Q: An arginine stands among isoleucines on a helical face of our target, TadA, the ATPase component of the Flp pilus assembly complex from Tissierellia. A minibinder of 82 residues is modelled against that face.

The target sequence, possibly just one domain, is MLLNQKEFRNVSIIRLVDLVINEAIKMKASDIHIEPFSNEIRIRFRIDGNLMDIQNLPIEYLSSITTRIKIMGKMDIAEKRVPQDGSMEFYFEDRQIDLRISSLPTVHGEKIVIRILDRDSFIFSKEELGLCSNNLESFEKILKQPYGIILVTGPTGSGMKLR

The starting binder is GLFLAAERRGGELFFEIPQKPILASYDGRRLRLQALKEFFSEEEVRRNADEIRRLAREAFRQLGLDPNVEIELEVVDASEAN

The two are predicted to dock like this:
């Protein structure tokens, strides 16, 4: 479990999605599955061919998460009844990782699958995998922000890093 | 208090108000923020409009963009959004 209830209730969806993708890359996942069920969303990673349970979220988050991911992948946010495909570039530790995004309607809402195409995956170290605990520390800082603006780091060319 | 989350990625802008995505488009002079009816009521946006604009300008400043940008804020259905 990446986040407890206190943590995910107090983080932006931008940060939540960013954390999920970062953790998947750190864990060398090939796929991220974001699957709706009657009362919850189940986030699972495929690692070494095995689908692992990573995080559950209340079903109320589904529309926000799917809308955010569709925007990132340049998909149709108004269309929720047909399969769609999208893509985006994601930057991880100053390298470019290609993401292929699929959405699929289900009886519980849209399922999202993100395929991670990381050309440098074999260079991941155990220190990178250990950064999961450091991500908890970053979320605790976000939870302590009483008011303001949350900025997420973008590609180096955008000129933005967290101050 | 009211939060605004902003990200600039590959020349694109992404905005959010506490776990509710907002569509953003910026042409170099005007920032268009479209709050989706799925996530926002018209009254909620109207009540918070001045604060949303102030936070968007501050986000622009912190992103290295001109905070004197013209801001258009509206509530739309997802089918009407570009």
């Amino acid at each position: 479990m990446l986040l407890n209830q206190k943590e995910f209730r107090n983080v932006s969806i931008i940060r939540l999605v960013d954390l999920v993708i970062n953790e998947a890359i750190k864990m060398k996942a090939s796929d991220i599955h974001i699957e709706p069920f009657s009362n919850e969303i189940r986030i699972r990673f495929r690692i070494d061919g095995n689908l692992m349970d990573i995080q559950n979220l209340p079903i109320e988050y589904l529309s926000s998460i799917t809308t955010r991911i569709k925007i990132m992948g340049k998909m149709d946010i108004a269309e929720k009844r047909v399969p769609q495909d999208g893509s985006m570039e994601f930057y991880f530790e100053d390298r470019q990782i290609d993401l292929r995004i699929s959405s699929l309607p289900t009886v519980h809402g849209e399922k999202i699958v993100i395929r991670i195409l990381d050309r440098d995956s074999f260079i991941f170290s155990k220190e990178e995998l250990g950064l999961c605990s450091n991500n908890l520390e970053s979320f605790e800082k976000i939870l302590k922000q009483p008011y303001g603006i949350i900025l997420v780091t973008g590609p180096t060319g955008s000129g933005m890093k967290l101050r | 208090g009211l939060f605004l989350a902003a990200e600039r990625r590959g020349g694109e802008l992404f905005f959010e108000i506490p776990q509710k995505p907002i569509l953003a488009s910026y042409d170099g002079r005007r920032l268009r923020l479209q709050a989706l009816k799925e996530f926002f009521s018209e009254e909620e946006v109207r009540r918070n409009a001045d604060e949303i604009r102030r936070l968007a300008r501050e986000a622009f400043r912190q992103l290295g963009l001109d905070p004197n940008v013209e801001i258009e804020l509206e509530v739309v259905d997802a089918s009407e959004a570009n």

How should I read the answers?

A: Every structure and binding effect here comes from computation, not measurement. Substitutions are always in the binder, and each mutant is compared with the reference, the best design so far.

Q: Phe3, on the binder's first strand, has no steady target contact. Which way does Phe3Asn move binding?

A: Upward: predicted binding improves, and this becomes the reference. Asn3 rests against target Thr153, although binder Gln19 loses a hydrogen bond to target Tyr61. A small polar side chain may suit the threonine better than a bulky ring.

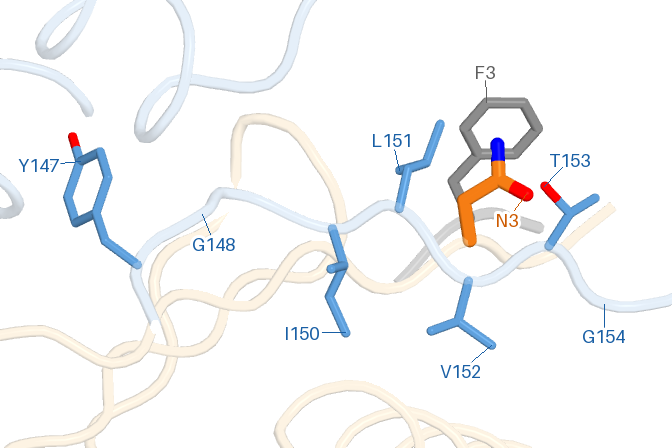
Phe3Asn near target Val152, Thr153 and Gly154, with the old side chain gray, the new one orange and the target blue. Only one of the repeated predictions is pictured each time, with dashes for its possible hydrogen bonds; a bond that most other predictions lack is treated as absent in the text.

Q: Binder Ala6 touches target Ile150 and pairs with its backbone, Leu36 lies against target Ile77, and Leu55 against target Val152. Is Ala6Leu/Leu36Ile/Leu55Gln enhancing, neutral or detrimental?

A: Severely detrimental in the prediction, with no reliable docking. Leucine may crowd the strand pairing, or glutamine may spoil a hydrophobic contact, but the substitutions cannot be separated.

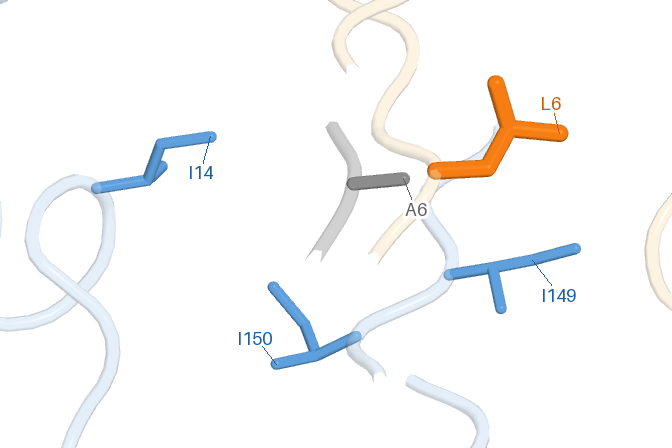
Ala6Leu beside target Ile14, Ile149 and Ile150.

Q: Binder Arg8 only grazes target Pro146, Tyr147 and Gly148, and loop residue Gly10 has no steady partner. How does Arg8Ile/Gly10Asn look?

A: Very poor; predicted binding deteriorates sharply. Ile8 meets target Leu143 and pairs with the Gly148 backbone, while Asn10 hydrogen-bonds to the backbone of target Glu89. Binder Glu16 gains a bond to target Ser12, but Gln19 loses one to target Phe8, and Gln62 leaves target Ile150. These exchanges don't readily explain so large a drop.

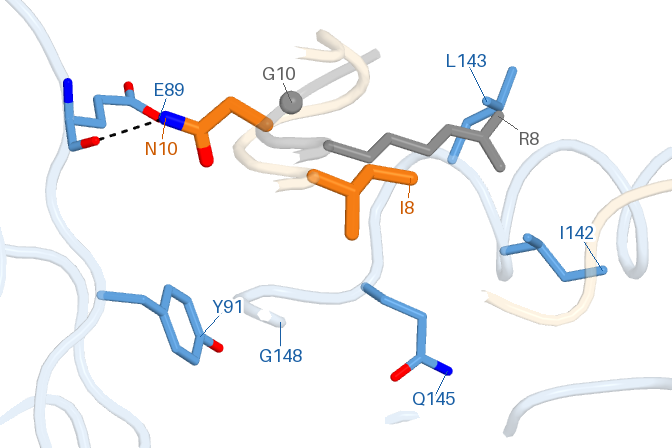
Arg8Ile/Gly10Asn with target Glu89, Tyr91, Leu143 and Gly148.

Q: Binder Glu16 lies over target Ser12, Ile13 and Ile14, hydrogen-bonding to the isoleucines' backbone. Ala59, in the binder's helix, brushes target Ile150 and Val152. Would I regret ordering Glu16Leu/Ala59Glu?

A: Probably; predicted binding gets much worse, and the complex becomes uncertain. Glutamate likely caps exposed backbone NH groups at the start of the target helix, which leucine cannot do. Glu59 also brings charge near hydrophobic residues, so either could be responsible.

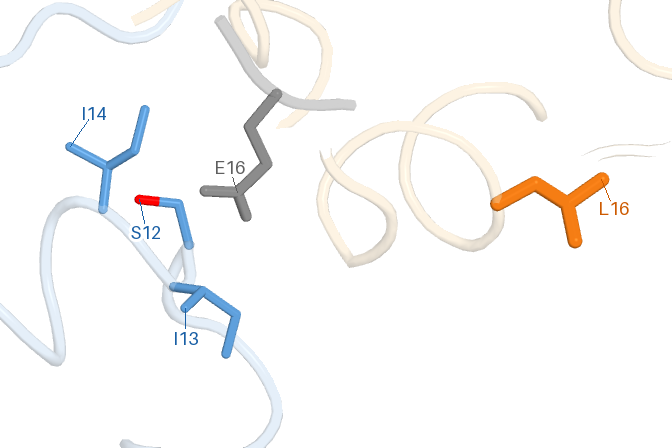
Glu16Leu overlaid on the reference pose, with target Ser12, Ile13 and Ile14.

Q: Binder Leu36 contacts target Ile77, and Gln62 in the helix contacts target Ile150. In which direction does Leu36Arg/Gln62Glu take binding?

A: Steeply downward in the prediction, leaving no trustworthy pose. Both substitutions put charge beside an isoleucine, and this mutant alone cannot say which matters.

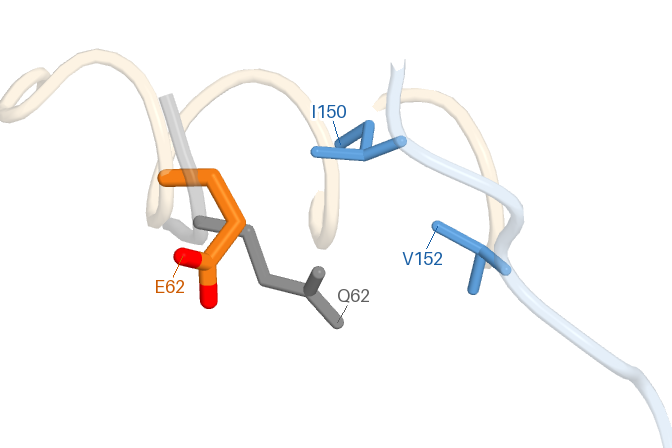
Gln62Glu overlaid on the reference pose, with target Ile150 and Val152.

Q: Binder Gln19 hydrogen-bonds to the backbone of target Phe8 and Val11, nestles against Ile13 and Tyr61, and bonds to Ser64 through its own backbone. Arg8 and Ala59 make only their glancing contacts. How would you classify Arg8Ala/Gln19His/Ala59Gly?

A: As strongly detrimental to predicted affinity, with no convincing placement. Histidine may be unable to reproduce the reach of glutamine's amide, though glycine could also destabilize the binder's helix.

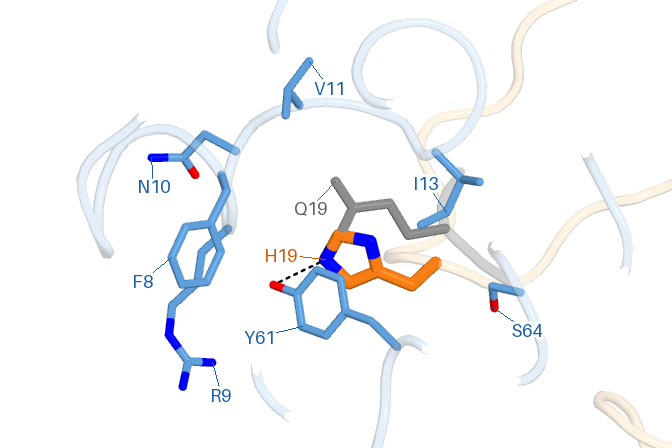
Gln19His among target Phe8, Val11, Ile13, Tyr61 and Ser64.

Q: Binder Phe39, in a loop, covers target Ser63, Ser64 and Thr67, while Gly10 has no steady contact. How does Gly10Tyr/Phe39Leu look?

A: Poor; modelled binding falls a long way, and the binder finds no dependable position. Leucine may cover that helix surface less well than a flat ring, or tyrosine may be too bulky for the loop at position 10.

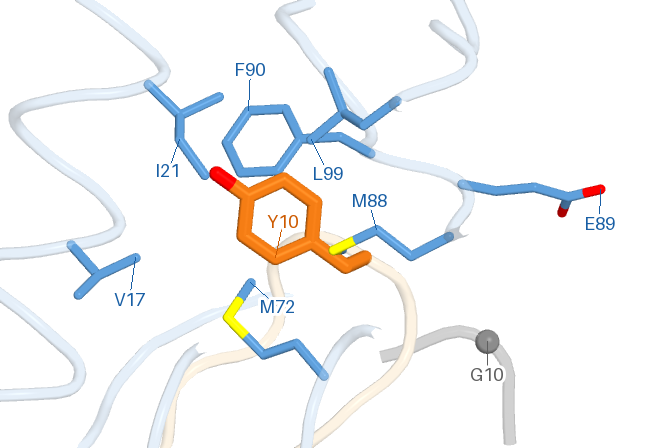
Gly10Tyr overlaid on the reference pose, with target Met72, Met88, Glu89 and Phe90.

Q: Binder Arg8 still just skims target Pro146 to Gly148, and Ala35 on the fourth strand has no steady contact. Is Arg8Ile/Ala35Met an order I'd regret?

A: No, it improves predicted binding and becomes the reference. Ile8 makes a backbone hydrogen bond with target Gly154, and Met35 stays off the interface. Binder Ala6 and Glu7 lose packing with target Ile150 and Ile149, respectively. Both new residues might stabilize the binder's sheet, but isoleucine was also in a much weaker mutant, so it cannot simply take the credit.

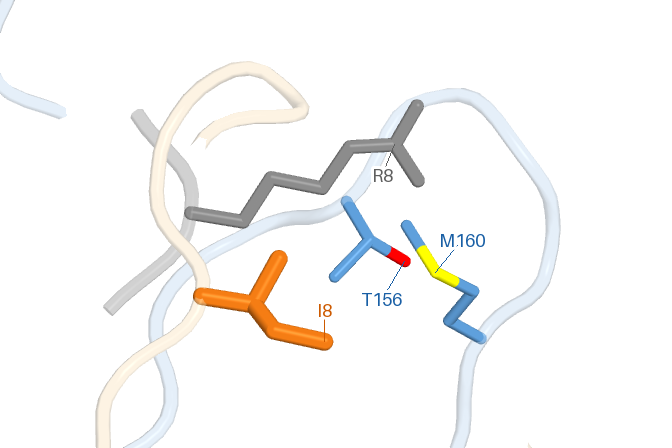
Arg8Ile with target Thr156 and Met160.

Q: Gln34, also on the binder's fourth strand, has no lasting target contact. Does Gln34Arg shift binding either way?

A: No directional change is predicted, so the reference stays. Arg34 has no partner either, which probably explains the tolerance. A new contact between binder Asn82 and target Asp76 brings no evident benefit.

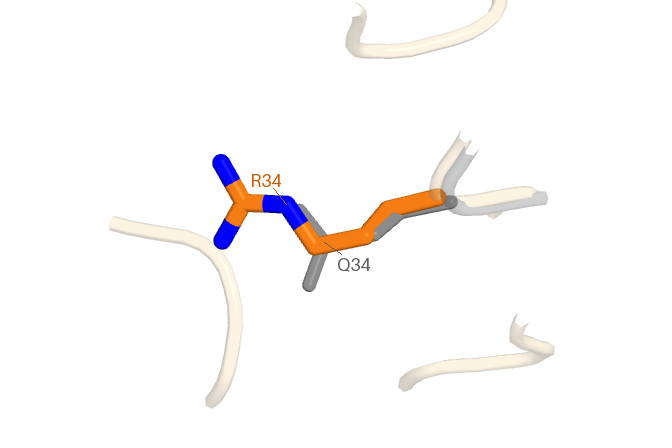
Gln34Arg, with no target residue close enough to be drawn.

Q: Binder Pro18 sits loosely by target Asn10, Val11, Ser12 and Ile150, while Gly10 and helix residue Ala56 lack steady contacts. Is Gly10Asn/Pro18Asp/Ala56Val enhancing, neutral or detrimental?

A: Enhancing, by prediction, and all three are carried forward. Binder Asn10 lightly touches target Glu89 and Tyr91; Asp18 and Val56 hold no steady contacts. Binder Glu7 regains target Ile149, and Pro21 reaches Arg68, the target's helical arginine, so the gain may be indirect. This design contains Ile8 and Asn10, the pair that fared so badly earlier: background evidently matters.

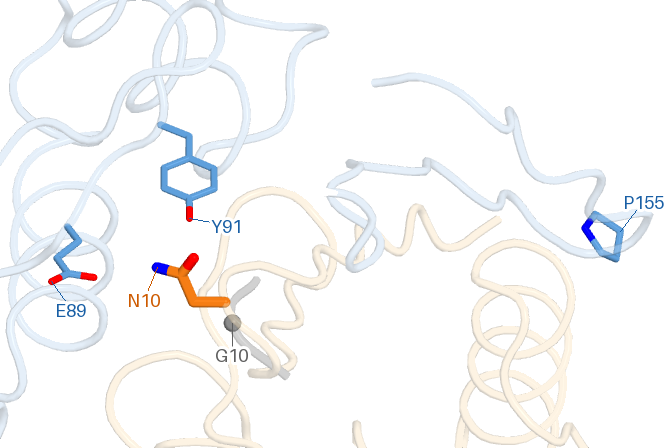
Gly10Asn near target Glu89, Tyr91 and Pro155.

Q: Binder Glu7 forms a salt bridge with target Arg68, touches Ile14, Tyr147 and Ile149, and sits near the like-charged target Asp18. Ile8 now contacts target Pro146 and pairs with Gly148, and Phe39 covers its helix patch. How does Glu7Asp/Ile8Leu/Phe39Trp look?

A: Unremarkable, with predicted binding about the same, so nothing is kept. Asp7 retains the salt bridge and Ile14, Trp39 covers the same patch, and Leu8 loses steady contact. Binder Asn10 settles against target Tyr91 as Arg9 leaves Phe90. Preserving the acid and the aromatic ring may be enough.

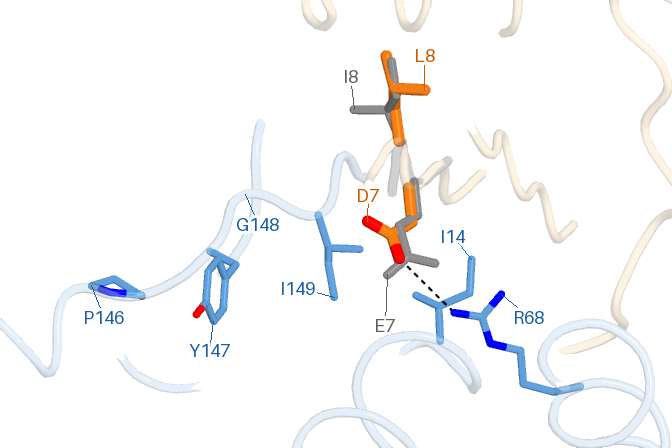
Glu7Asp/Ile8Leu with target Ile14, Arg68, Pro146, Gly148 and Ile149.

Q: Binder Leu55 leans on target Val152 and Thr153. Would I regret Leu55Ile?

A: Not really; predicted binding is essentially unchanged, and the reference stands. Ile55 keeps only Val152, while binder Asn3 hydrogen-bonds to target Thr153 and Leu4 meets Val152. Either aliphatic side chain seems adequate.

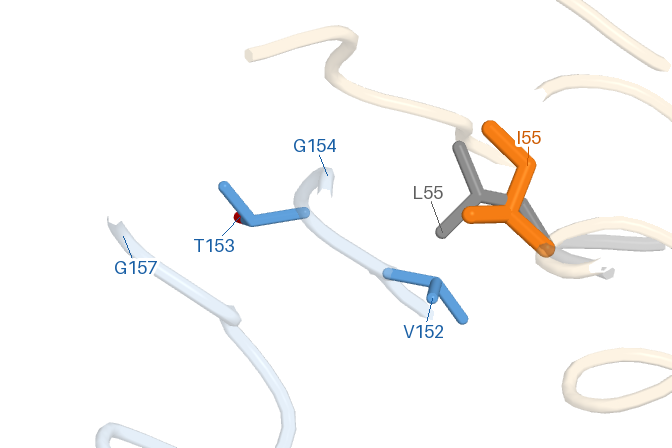
Leu55Ile beside target Val152 and Thr153.

Q: Binder Arg9 makes a salt bridge with target Asp18 and touches Phe90 and Tyr147, but lies near the positive Arg68. Which direction does Arg9His take?

A: Neither, in the prediction, and it is not adopted. His9 hydrogen-bonds to the backbone of target Glu89 and contacts Tyr91, and binder Asn10 bonds to both. These contacts and reduced repulsion may offset the lost salt bridge.

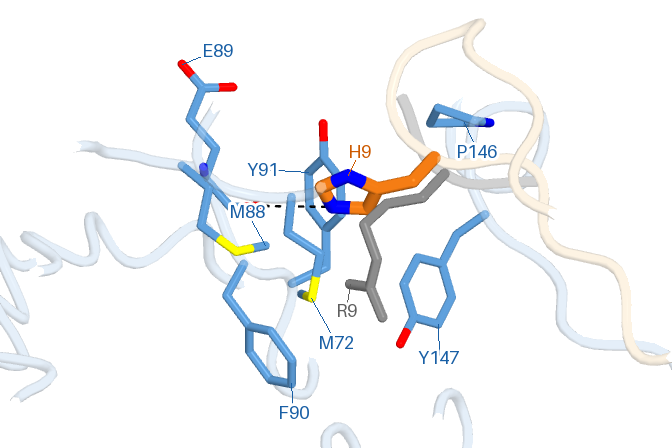
Arg9His with target Glu89, Phe90, Tyr91 and Tyr147.

Q: Ala78, in a binder loop, touches the target's Ile77 and Ala78. How do you classify Ala78Tyr?

A: Detrimental: predicted affinity drops. Tyrosine reaches the same residues and no others, so its bulk may be awkward against this target loop.

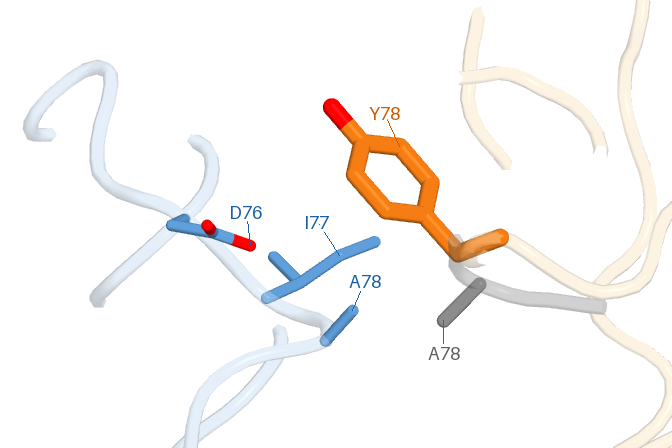
Ala78Tyr against target Asp76, Ile77 and Ala78.

Q: Binder Glu12 forms a salt bridge with target Lys74, Pro21 rests on target Ser64, Thr67 and Arg68, and Ile8 sits at target Pro146 and Gly148. How does Ile8Leu/Glu12Val/Pro21Leu look?

A: Very poor; computed binding deteriorates greatly. Val12 has no partner, Leu21 loses Ser64, and Leu8 keeps only the backbone pairing. Binder Arg9 leaves target Phe90 and Glu16 loses packing on Ile14, though Gln19 regains its bond to Tyr61. Leu8 appeared in a neutral mutant, so suspicion falls on losing the salt bridge or proline's rigidity.

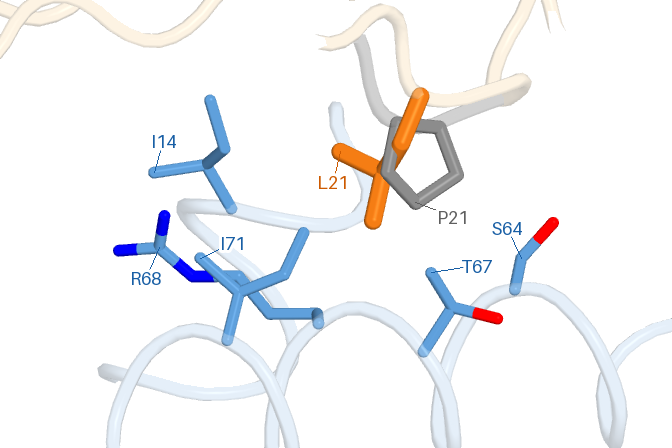
Pro21Leu with target Ser64, Thr67, Arg68 and Ile71.

Q: With binder Ile8 at target Pro146 and Gly148, and Arg9 at target Asp18, Phe90 and Tyr147, would I regret Ile8Val/Arg9Tyr?

A: Not really; predicted binding holds level, and the reference stays. Val8 has no steady contact, and Tyr9 hydrogen-bonds to the backbone of target Tyr91. Again the salt bridge at position 9 appears replaceable.

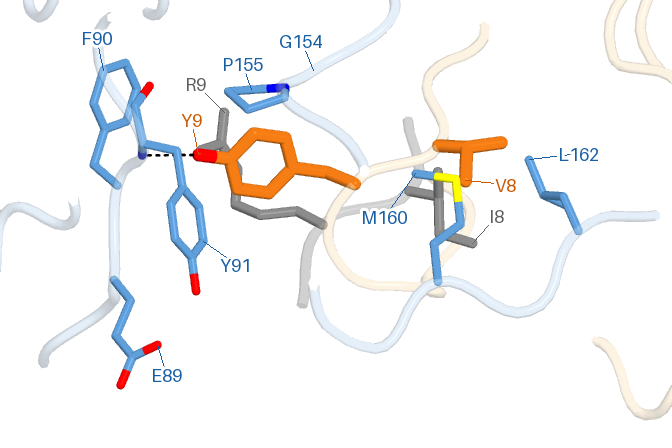
Ile8Val/Arg9Tyr with target Glu89, Phe90, Tyr91 and Pro155.

Q: Binder Gln62 lies against target Ile150. Which way does binding go with Gln62Glu alone?

A: No real change is predicted, so it is not kept. Glu62 trades that contact for a salt bridge with target Arg163. This points to Leu36Arg as the likelier cause of the earlier collapse, although the background differs.

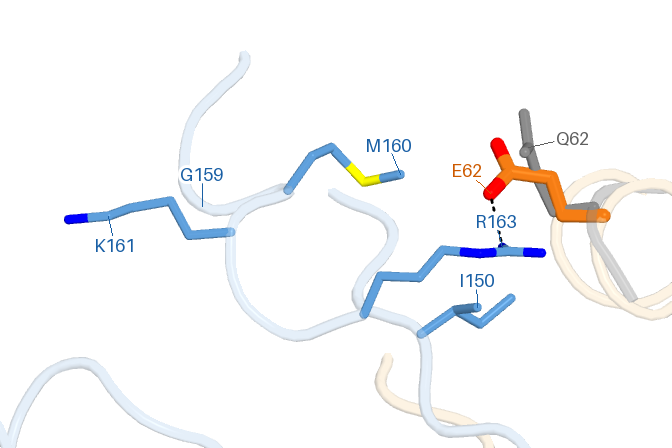
Gln62Glu with target Ile150, Lys161 and Arg163.

Q: Which design comes out best overall?

A: The one carrying Phe3Asn/Arg8Ile/Gly10Asn/Pro18Asp/Ala35Met/Ala56Val. Its predicted binding is far better than the starting binder's, and its interface is confidently modelled.

Its sequence is GLNLAAEIRNGELFFEIDQKPILASYDGRRLRLQMLKEFFSEEEVRRNADEIRRLVREAFRQLGLDPNVEIELEVVDASEAN

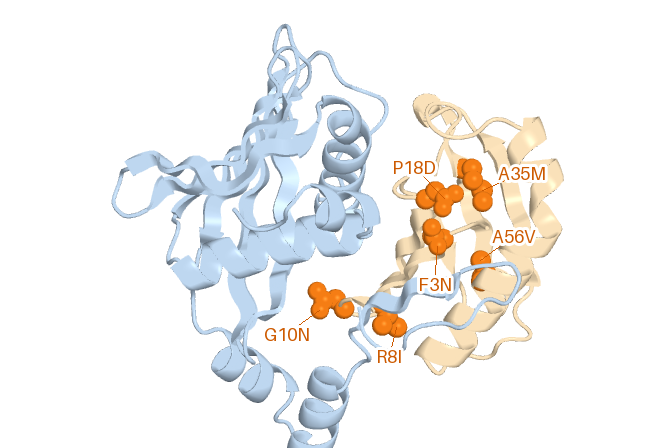
The whole final complex, with the target pale blue, the binder pale orange and the side chains that differ from the start as orange spheres.

Q: What does this target want from a binder?

A: The predictions favor an extended edge that pairs backbones with the target, binder Leu2, Leu4, Ala6 and Ile8 meeting target Gly154, Val152, Ile150 and Gly148. They favor acids at binder positions 7 and 12, for target Arg68 and Lys74, with Glu16 and Gln19 satisfying exposed target backbone. Hydrophobic cover comes from Phe14, Leu23 and Leu36 over target Ile71 and Ile77, Pro21 and an aromatic residue at 39 over the helix around Thr67, and an aliphatic residue at 55 against Val152. Binder positions 9, 34 and 62 look more forgiving, and asparagine is preferred to phenylalanine at 3.

Avoid bulk at binder position 78, and be wary of enlarging Ala6, putting charge at 36, or replacing Glu12, Glu16, Gln19 or Pro21. Only the first warning rests on a lone substitution; the others are inferred from mutants with several changes.